Interviewer: The target is a LytR/AlgR family response regulator transcription factor from Flavihumibacter. Its sequence is: MRKDIFISSQNRIIRIKPEDIVLVEATREYRQIKTTSKNYLVHTPIIKLESILYPHGFLRVHRKFIIPISRISHVERKHVFLDDLEIPIGYSFYKNFLKQLDILL

The binder is a nanobody, starting from: QVQLVESGGALVQPGGSLRLSCAASGFISGILILRWYRQAPGKEREWVAGMLRRSDHKSYEDSVKGRFTISRDDARNTVYLQMNSLKPEDTAVYYCNVDGRKEYWGQGTQVTVSS

The predicted pose of the binder on its target:
């Protein structure tokens, strides 16, 4: 059973399916939730977005980025790749990020 | 500078079909999302269709489901919108949009559905 996410954006409550979310990027004023339909701007702090999205298979990899695990193609030299988009992994996030991947050796 | 260029907009009668194309004029890296929007005179721009660049995951605005299909040709760096069963309400300027970290927009192509 999948739960949809509801966000408040510009005085509207909007339903978002977690599988439509591709990237969360923080800017100075907003957190931008990028989806296959639209990009949504929210005021929700990134740490709260992290906690909401974690049960849906998302990891925070940087002070500015939350990504879906399911779309990771590979990790190389402290960067994670979503297809050919390269996202830096923040220094303080790297150890936990690797731990969350359950890497088979 | 990268530019997206739409083509294929035309005047068509209700029930007709059109195929819009969107090509990039230069190199764009890090594209995750391909989209189409439209804007009718005096109205806000609205999302029409979207898809992931490297997956078959597609989504559509309810009013166009079953009539419109978004697709891509990665070899030609082109995004398409096939529009079938066109209605007067589909009259708008159609914009392609690509996104990842940086968002790019086309200039738009006019679609007019009129009898």
């Amino acid at each position: 059973m999948r739960k949809d996410i509801f966000i408040s954006s510009q005085n509207r409550i909007i339903r978002i399916k977690p599988e439509d979310i591709v990237l969360v990027e923080a800017t100075r004023e907003y957190r931008q939730i990028k989806t296959t339909s639209k990009n949504y701007l929210v005021h929700t702090p990134i740490i709260k977005l992290e906690s909401i999205l974690y049960p849906h298979g998302f990891l925070r990899v940087h002070r500015k980025f939350i990504i879906p695990i399911s779309r990771i193609s590979h990790v190389e030299r402290k960067h994670v790749f979503l297809d050919d988009l390269e996202i830096p992994i923040g220094y303080s996030f790297y150890k936990n990020f690797l731990k969350q991947l359950d890497i088979l050796l | 500078q990268v530019q997206l260029v739409e083509s294929g907009g035309a005047l068509v009668q209700p029930g007709g079909s059109l195929r819009l194309s969107c090509a990039a004029s230069g190199f764009i890296s890090g594209i995750l999302i391909l989209r189409w929007y439209r804007q009718a005179p005096g109205k806000e721009r609205e999302w029409v269709a979207g898809m992931l660049r490297r997956s078959d995951h597609k989504s559509y605005e309810d009013s166009v489901k079953g009539r419109f299909t978004i697709s891509r040709d990665d070899a030609r760096n082109t995004v398409y919108l096939q529009m079938n069963s066109l209605k007067p309400e589909d009259t708008a300027v159609y914009y392609c949009n690509v996104d990842g970290r940086k968002e790019y927009w086309g200039q738009g192509t006019q679609v007019t559905v009129s009898s």

Where does it sit?

Designer: Mostly against strands and loops, covering the target's K34 to N39 stretch, the acidic D83 and D84, and hydrophobic residues including V22, F65, L82 and L85. Numbering runs sequentially along each chain, without an antibody scheme. All structures and binding effects here are computed, and would take experiments to confirm.

Interviewer: Binder G50, in CDR2, grazes target T36. Does G50L make a stronger binder, a weaker one, or no difference?

Designer: A far weaker one, by prediction. No reliable pose emerges, which suggests there is little room for a side chain here. Glycine stays.

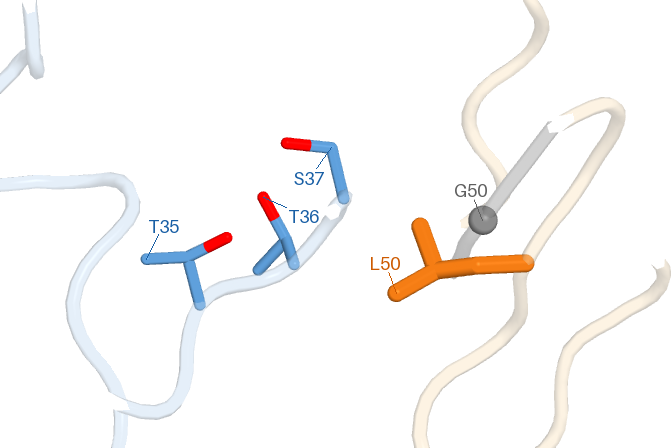
G50L near target T35, T36 and S37, with the old side chain gray, the new one orange and target residues blue. Dashes in these pictures mark polar contacts in a single prediction; some don't hold up in repeat predictions, and the text doesn't count them.

Interviewer: Binder S29, in CDR1, has no consistent target contact. What does S29R do to affinity?

Designer: It raises predicted affinity, and joins the running best. The arginine only brushes target D84, so the gain may come from bringing a long, polar, positive side chain near an acidic patch.

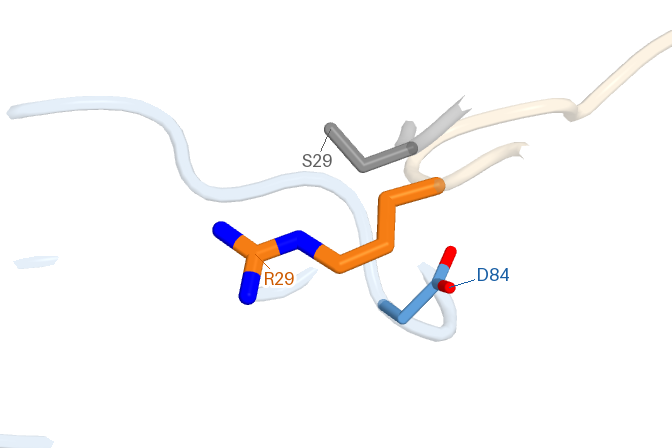
S29R beside target D84.

Interviewer: Binder S55, in CDR2, has no steady partner. R101, in CDR3, lies against target E25, F65, L85 and I87, with a salt bridge to E25 and a backbone hydrogen bond to K34. What happens with S55K + R101I?

Designer: Binding is predicted to improve, and both are carried forward. K55 skims target S70 and R71, while I101 keeps the K34 bond and the packing against F65 and L85. At target T36, binder H57 gains contact and S59 loses a hydrogen bond. The E25 salt bridge seems dispensable, but neither substitution can be credited alone.

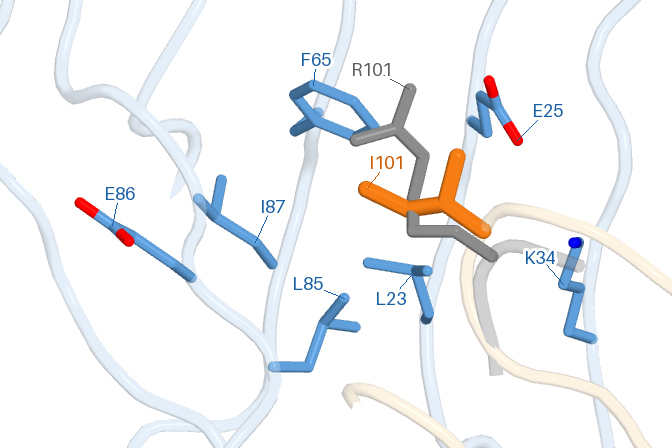
R101I among target E25, K34, F65, L85 and I87.

Interviewer: Binder I28, in CDR1, just reaches target D84. Is I28V harmful or helpful?

Designer: Neither, in the predictions, so I28 stays. Valine makes the same faint contact, probably too peripheral for one carbon to matter.

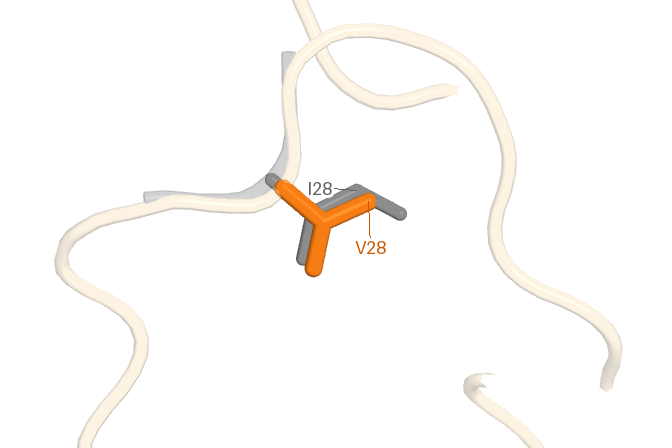
I28V, with no target residue near enough to draw.

Interviewer: Return to binder G50 and its light touch on target T36. If built, would G50P beat the running best?

Designer: It is expected to fall far short. Proline presses against target T36 and S37, but binder W47 and G30 lose hydrogen bonds to target S37 and D84, and binder L32 leaves target D83. As with leucine, added bulk may disturb the fit, so glycine remains.

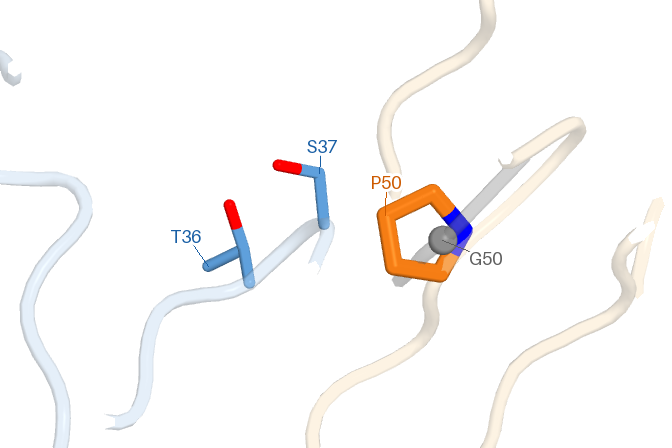
G50P beside target T36 and S37.

Interviewer: Binder I33, in CDR1, rests on target V22 and T36. Is I33F stronger, weaker or unchanged?

Designer: Computed binding is about unchanged, and I33 is kept. The ring meets target V22, K34 and T35. Binder R35, R54 and S59 gain contacts while G30 and L32 lose some, perhaps an even trade.

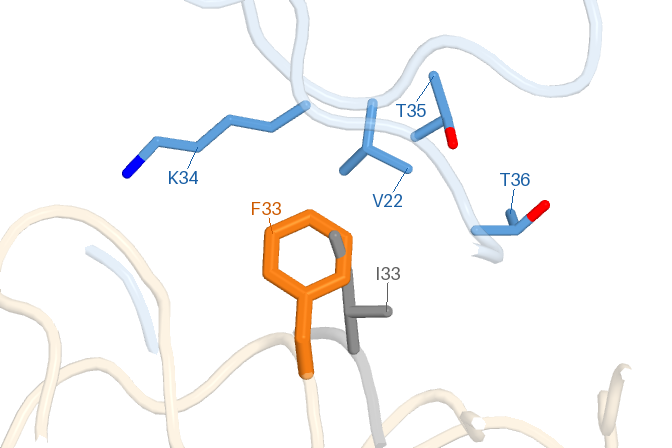
I33F with target V22, K34, T35 and T36.

Interviewer: In the running best, binder R29 now lies against target D84 and forms a salt bridge with E86. How does R29N affect affinity?

Designer: Predicted affinity holds steady, so R29 stays. Asparagine only grazes D84, suggesting that the salt bridge is not essential.

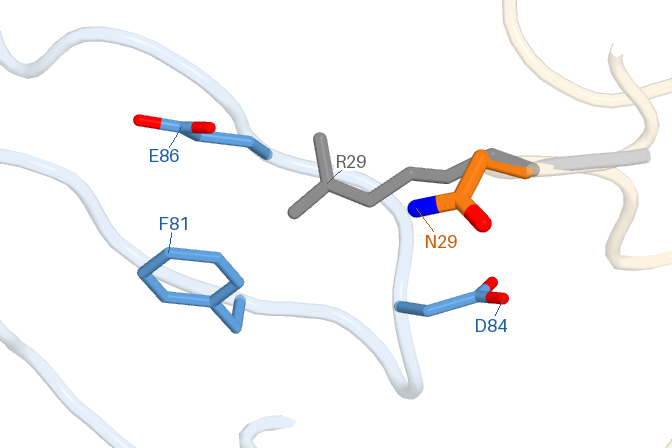
R29N near target F81, D84 and E86.

Interviewer: Binder L52, in CDR2, sits against target T36 and R71. What happens to binding with L52P?

Designer: It deteriorates sharply in the predictions, and leucine stays. Proline keeps both partners, while binder L32 gains target L23 and binder H57 loses target T36. Those contacts hardly explain the drop; proline's constrained backbone may strain the loop.

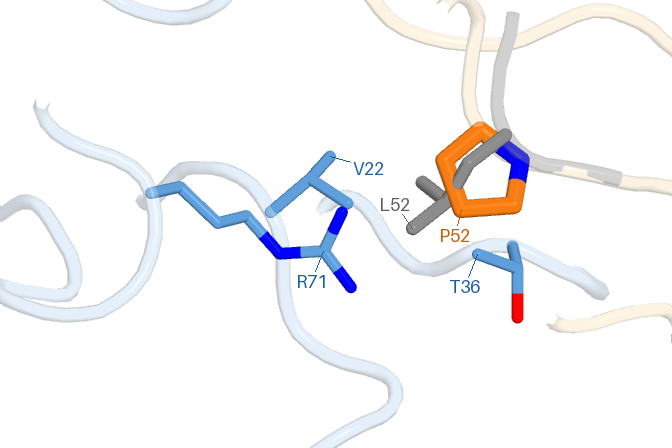
L52P with target V22, T36 and R71.

Interviewer: Take binder R29 again, with its target partners D84 and E86. Does R29L help or harm?

Designer: It does great harm to modelled binding and is dropped. Leucine finds no stable contact. Since asparagine is tolerated, lost charge alone is an unlikely cause; a greasy side chain may simply suit this acidic neighborhood poorly.

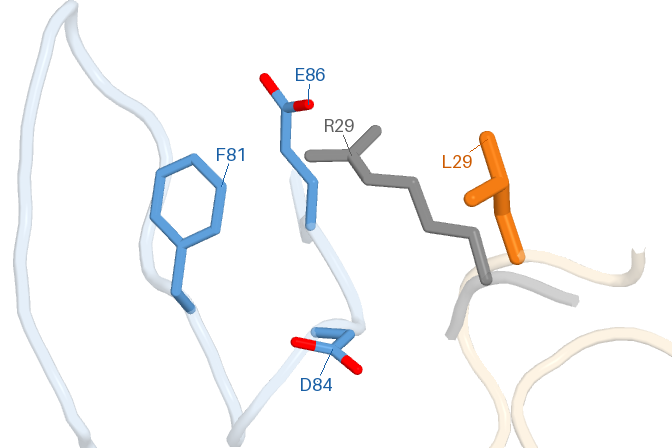
R29L near target F81, D84 and E86.

Interviewer: Binder R35, in CDR1, leans on target S37 and hydrogen-bonds to N39 and the backbone of T35 and S37. Would an R35V variant outdo the running best?

Designer: It is predicted to bind far worse, so R35 stays. No dependable pose appears, plausibly because short, nonpolar valine cannot replace the hydrogen bonds that position the binder.

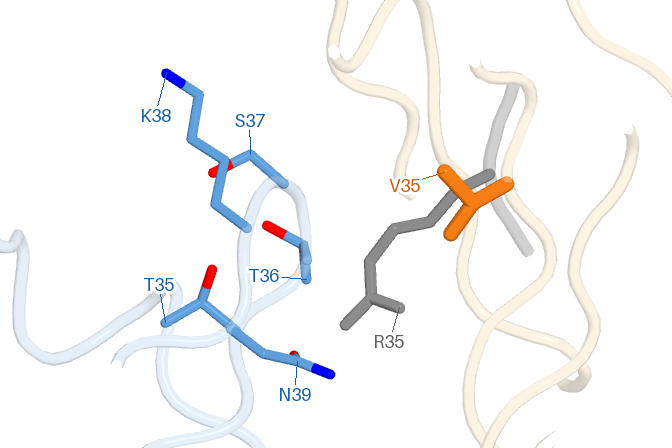
R35V beside the target stretch from T35 to N39.

Interviewer: Binder R54, in CDR2, rests against target D83. Where does R54K belong: stronger, weaker or no change?

Designer: No real change is predicted, and it is not adopted. Lysine also rests on D83, and one long, positive side chain apparently stands in for another.

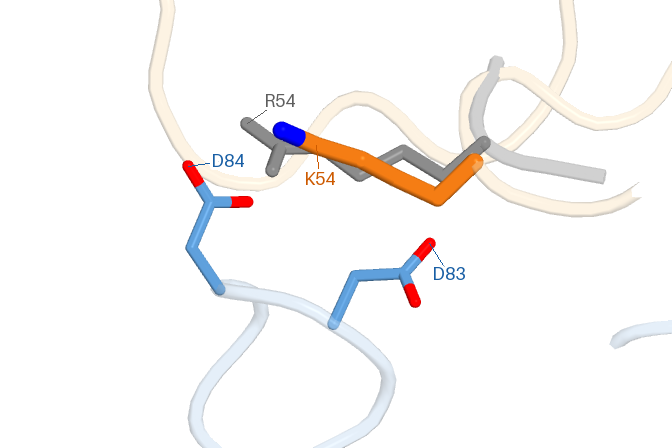
R54K with target D83 and D84.

Interviewer: Binder K55 lightly touches target S70 and R71. What does K55R do to affinity?

Designer: Nothing meaningful, as computed, so K55 remains. Arginine forms a salt bridge with target D83, but such pairing may barely repay the cost of shedding water.

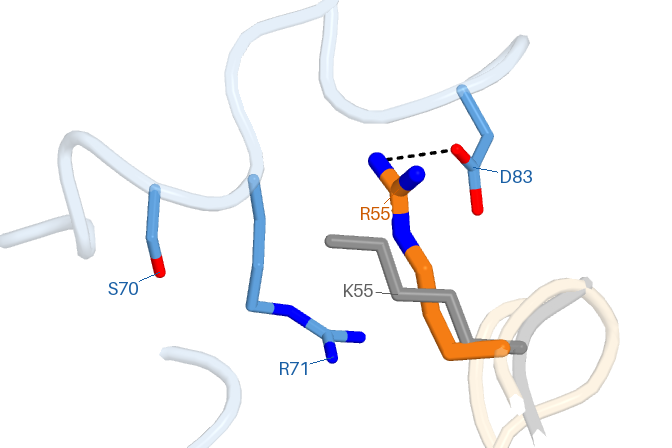
K55R near target S70, R71 and D83.

Interviewer: Back at binder R54, against target D83, what becomes of binding with R54Y?

Designer: It is expected to improve, making this the running best. Tyrosine lies across target D83 and D84 and hydrogen-bonds to D84. That fit seems to outweigh the lost charge and some losses elsewhere: binder L32 and L52 leave target D83 and R71, and binder W47 loses its hydrogen bond to target S37.

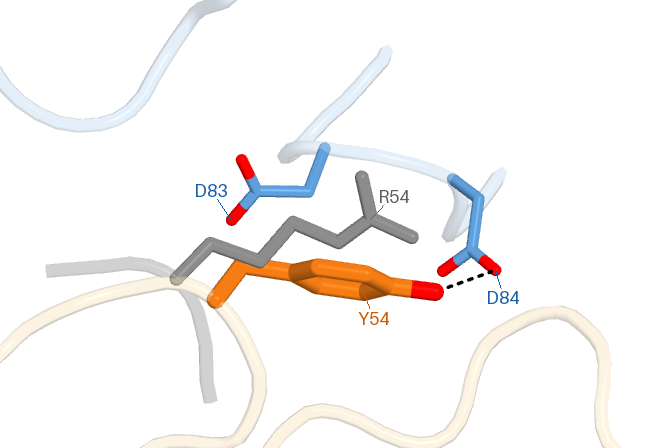
R54Y with target D83 and D84.

Interviewer: Binder H57, in CDR2, contacts target T36. Is H57Y helpful or harmful?

Designer: Neither, by prediction, so histidine stays. Tyrosine keeps T36 and adds a hydrogen bond to target D20, which may merely replace one with water.

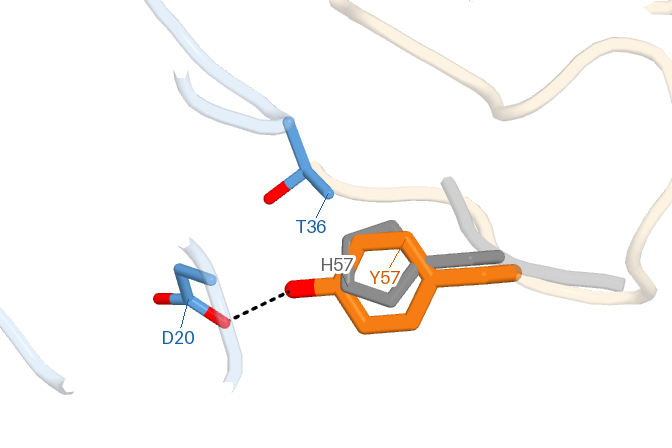
H57Y beside target D20 and T36.

Interviewer: In CDR1, binder L32 nestles against target L82 and L85, and I33 against target V22. If made, would L32R + I33V beat the running best?

Designer: No, its predicted binding is much weaker, and neither is kept. R32 contacts target V22, L82 and L85, hydrogen-bonds to the L82 backbone and pairs with D83, but sits near positive R71. V33 touches target V22 and T36. Binder R29 and R53 both lose target D84. Charge among hydrophobic residues and beside a like charge may be costly, though the two substitutions cannot be separated.

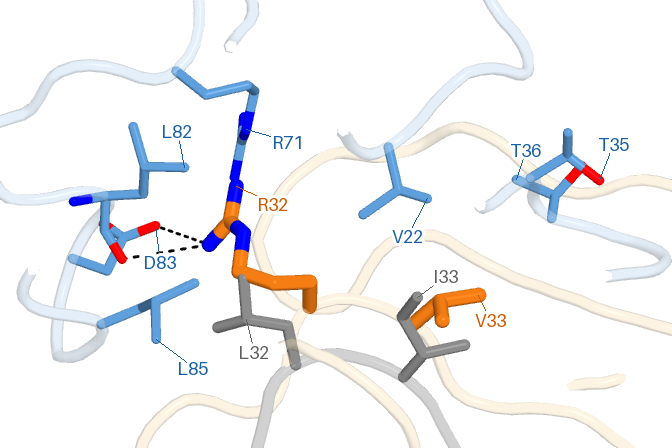
L32R + I33V among target V22, T36, R71, L82, D83 and L85.

Interviewer: Binder G30, in CDR1, makes a backbone hydrogen bond to target D84. D99, in CDR3, lies against target K34, forms a salt bridge with it and hydrogen-bonds to N39. Is G30W + D99E stronger, weaker or the same?

Designer: Far weaker, as modelled, so both are dropped. E99 preserves the aspartate's contacts, while W30 settles on target L85 without the D84 bond, and binder R29 and R53 also lose D84. That points toward tryptophan, but this trial does not isolate it.

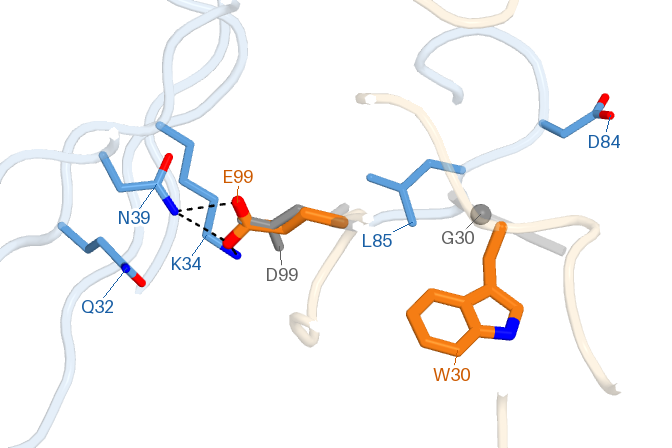
G30W + D99E with target Q32, K34, N39, D84 and L85.

Interviewer: Which design comes out best overall?

Designer: The one carrying S29R + R54Y + S55K + R101I. It is predicted to bind far better than the start, with a confidently modelled interface. Its sequence is: QVQLVESGGALVQPGGSLRLSCAASGFIRGILILRWYRQAPGKEREWVAGMLRYKDHKSYEDSVKGRFTISRDDARNTVYLQMNSLKPEDTAVYYCNVDGIKEYWGQGTQVTVSS

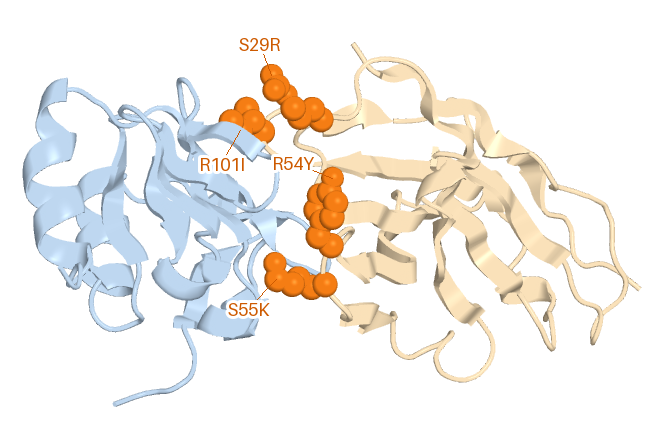
The final complex, with the target pale blue, the binder pale orange and side chains that differ from the start as orange spheres.

Interviewer: What does this target want from a binder?

Designer: Along the target's K34 to N39 stretch, the predictions favor a close, largely polar fit. Binder R35 supplies a hydrogen-bond network, D99 pairs with target K34, and the backbones of G100 and I101 bond to that same residue. Binder W47, L52 and H57 add packing.

Around target D83 and D84, they favor positive or hydrogen-bonding partners: binder R53 and K55 form salt bridges, Y54 offers a ring and a hydrogen bond, and G30 contributes its backbone. Position 29 does equally well with arginine or asparagine.

For the hydrophobic surface, they favor nonpolar side chains: binder L32 on target L82 and L85, I33 on V22, and I101 on F65 and L85.

They argue against leucine or proline at 50, proline at 52, valine at 35 and leucine at 29. Charge at 32 and bulk at 30 are also suspect, though each appears only in a paired substitution. An extra salt bridge or hydrogen bond does not by itself promise better predicted binding.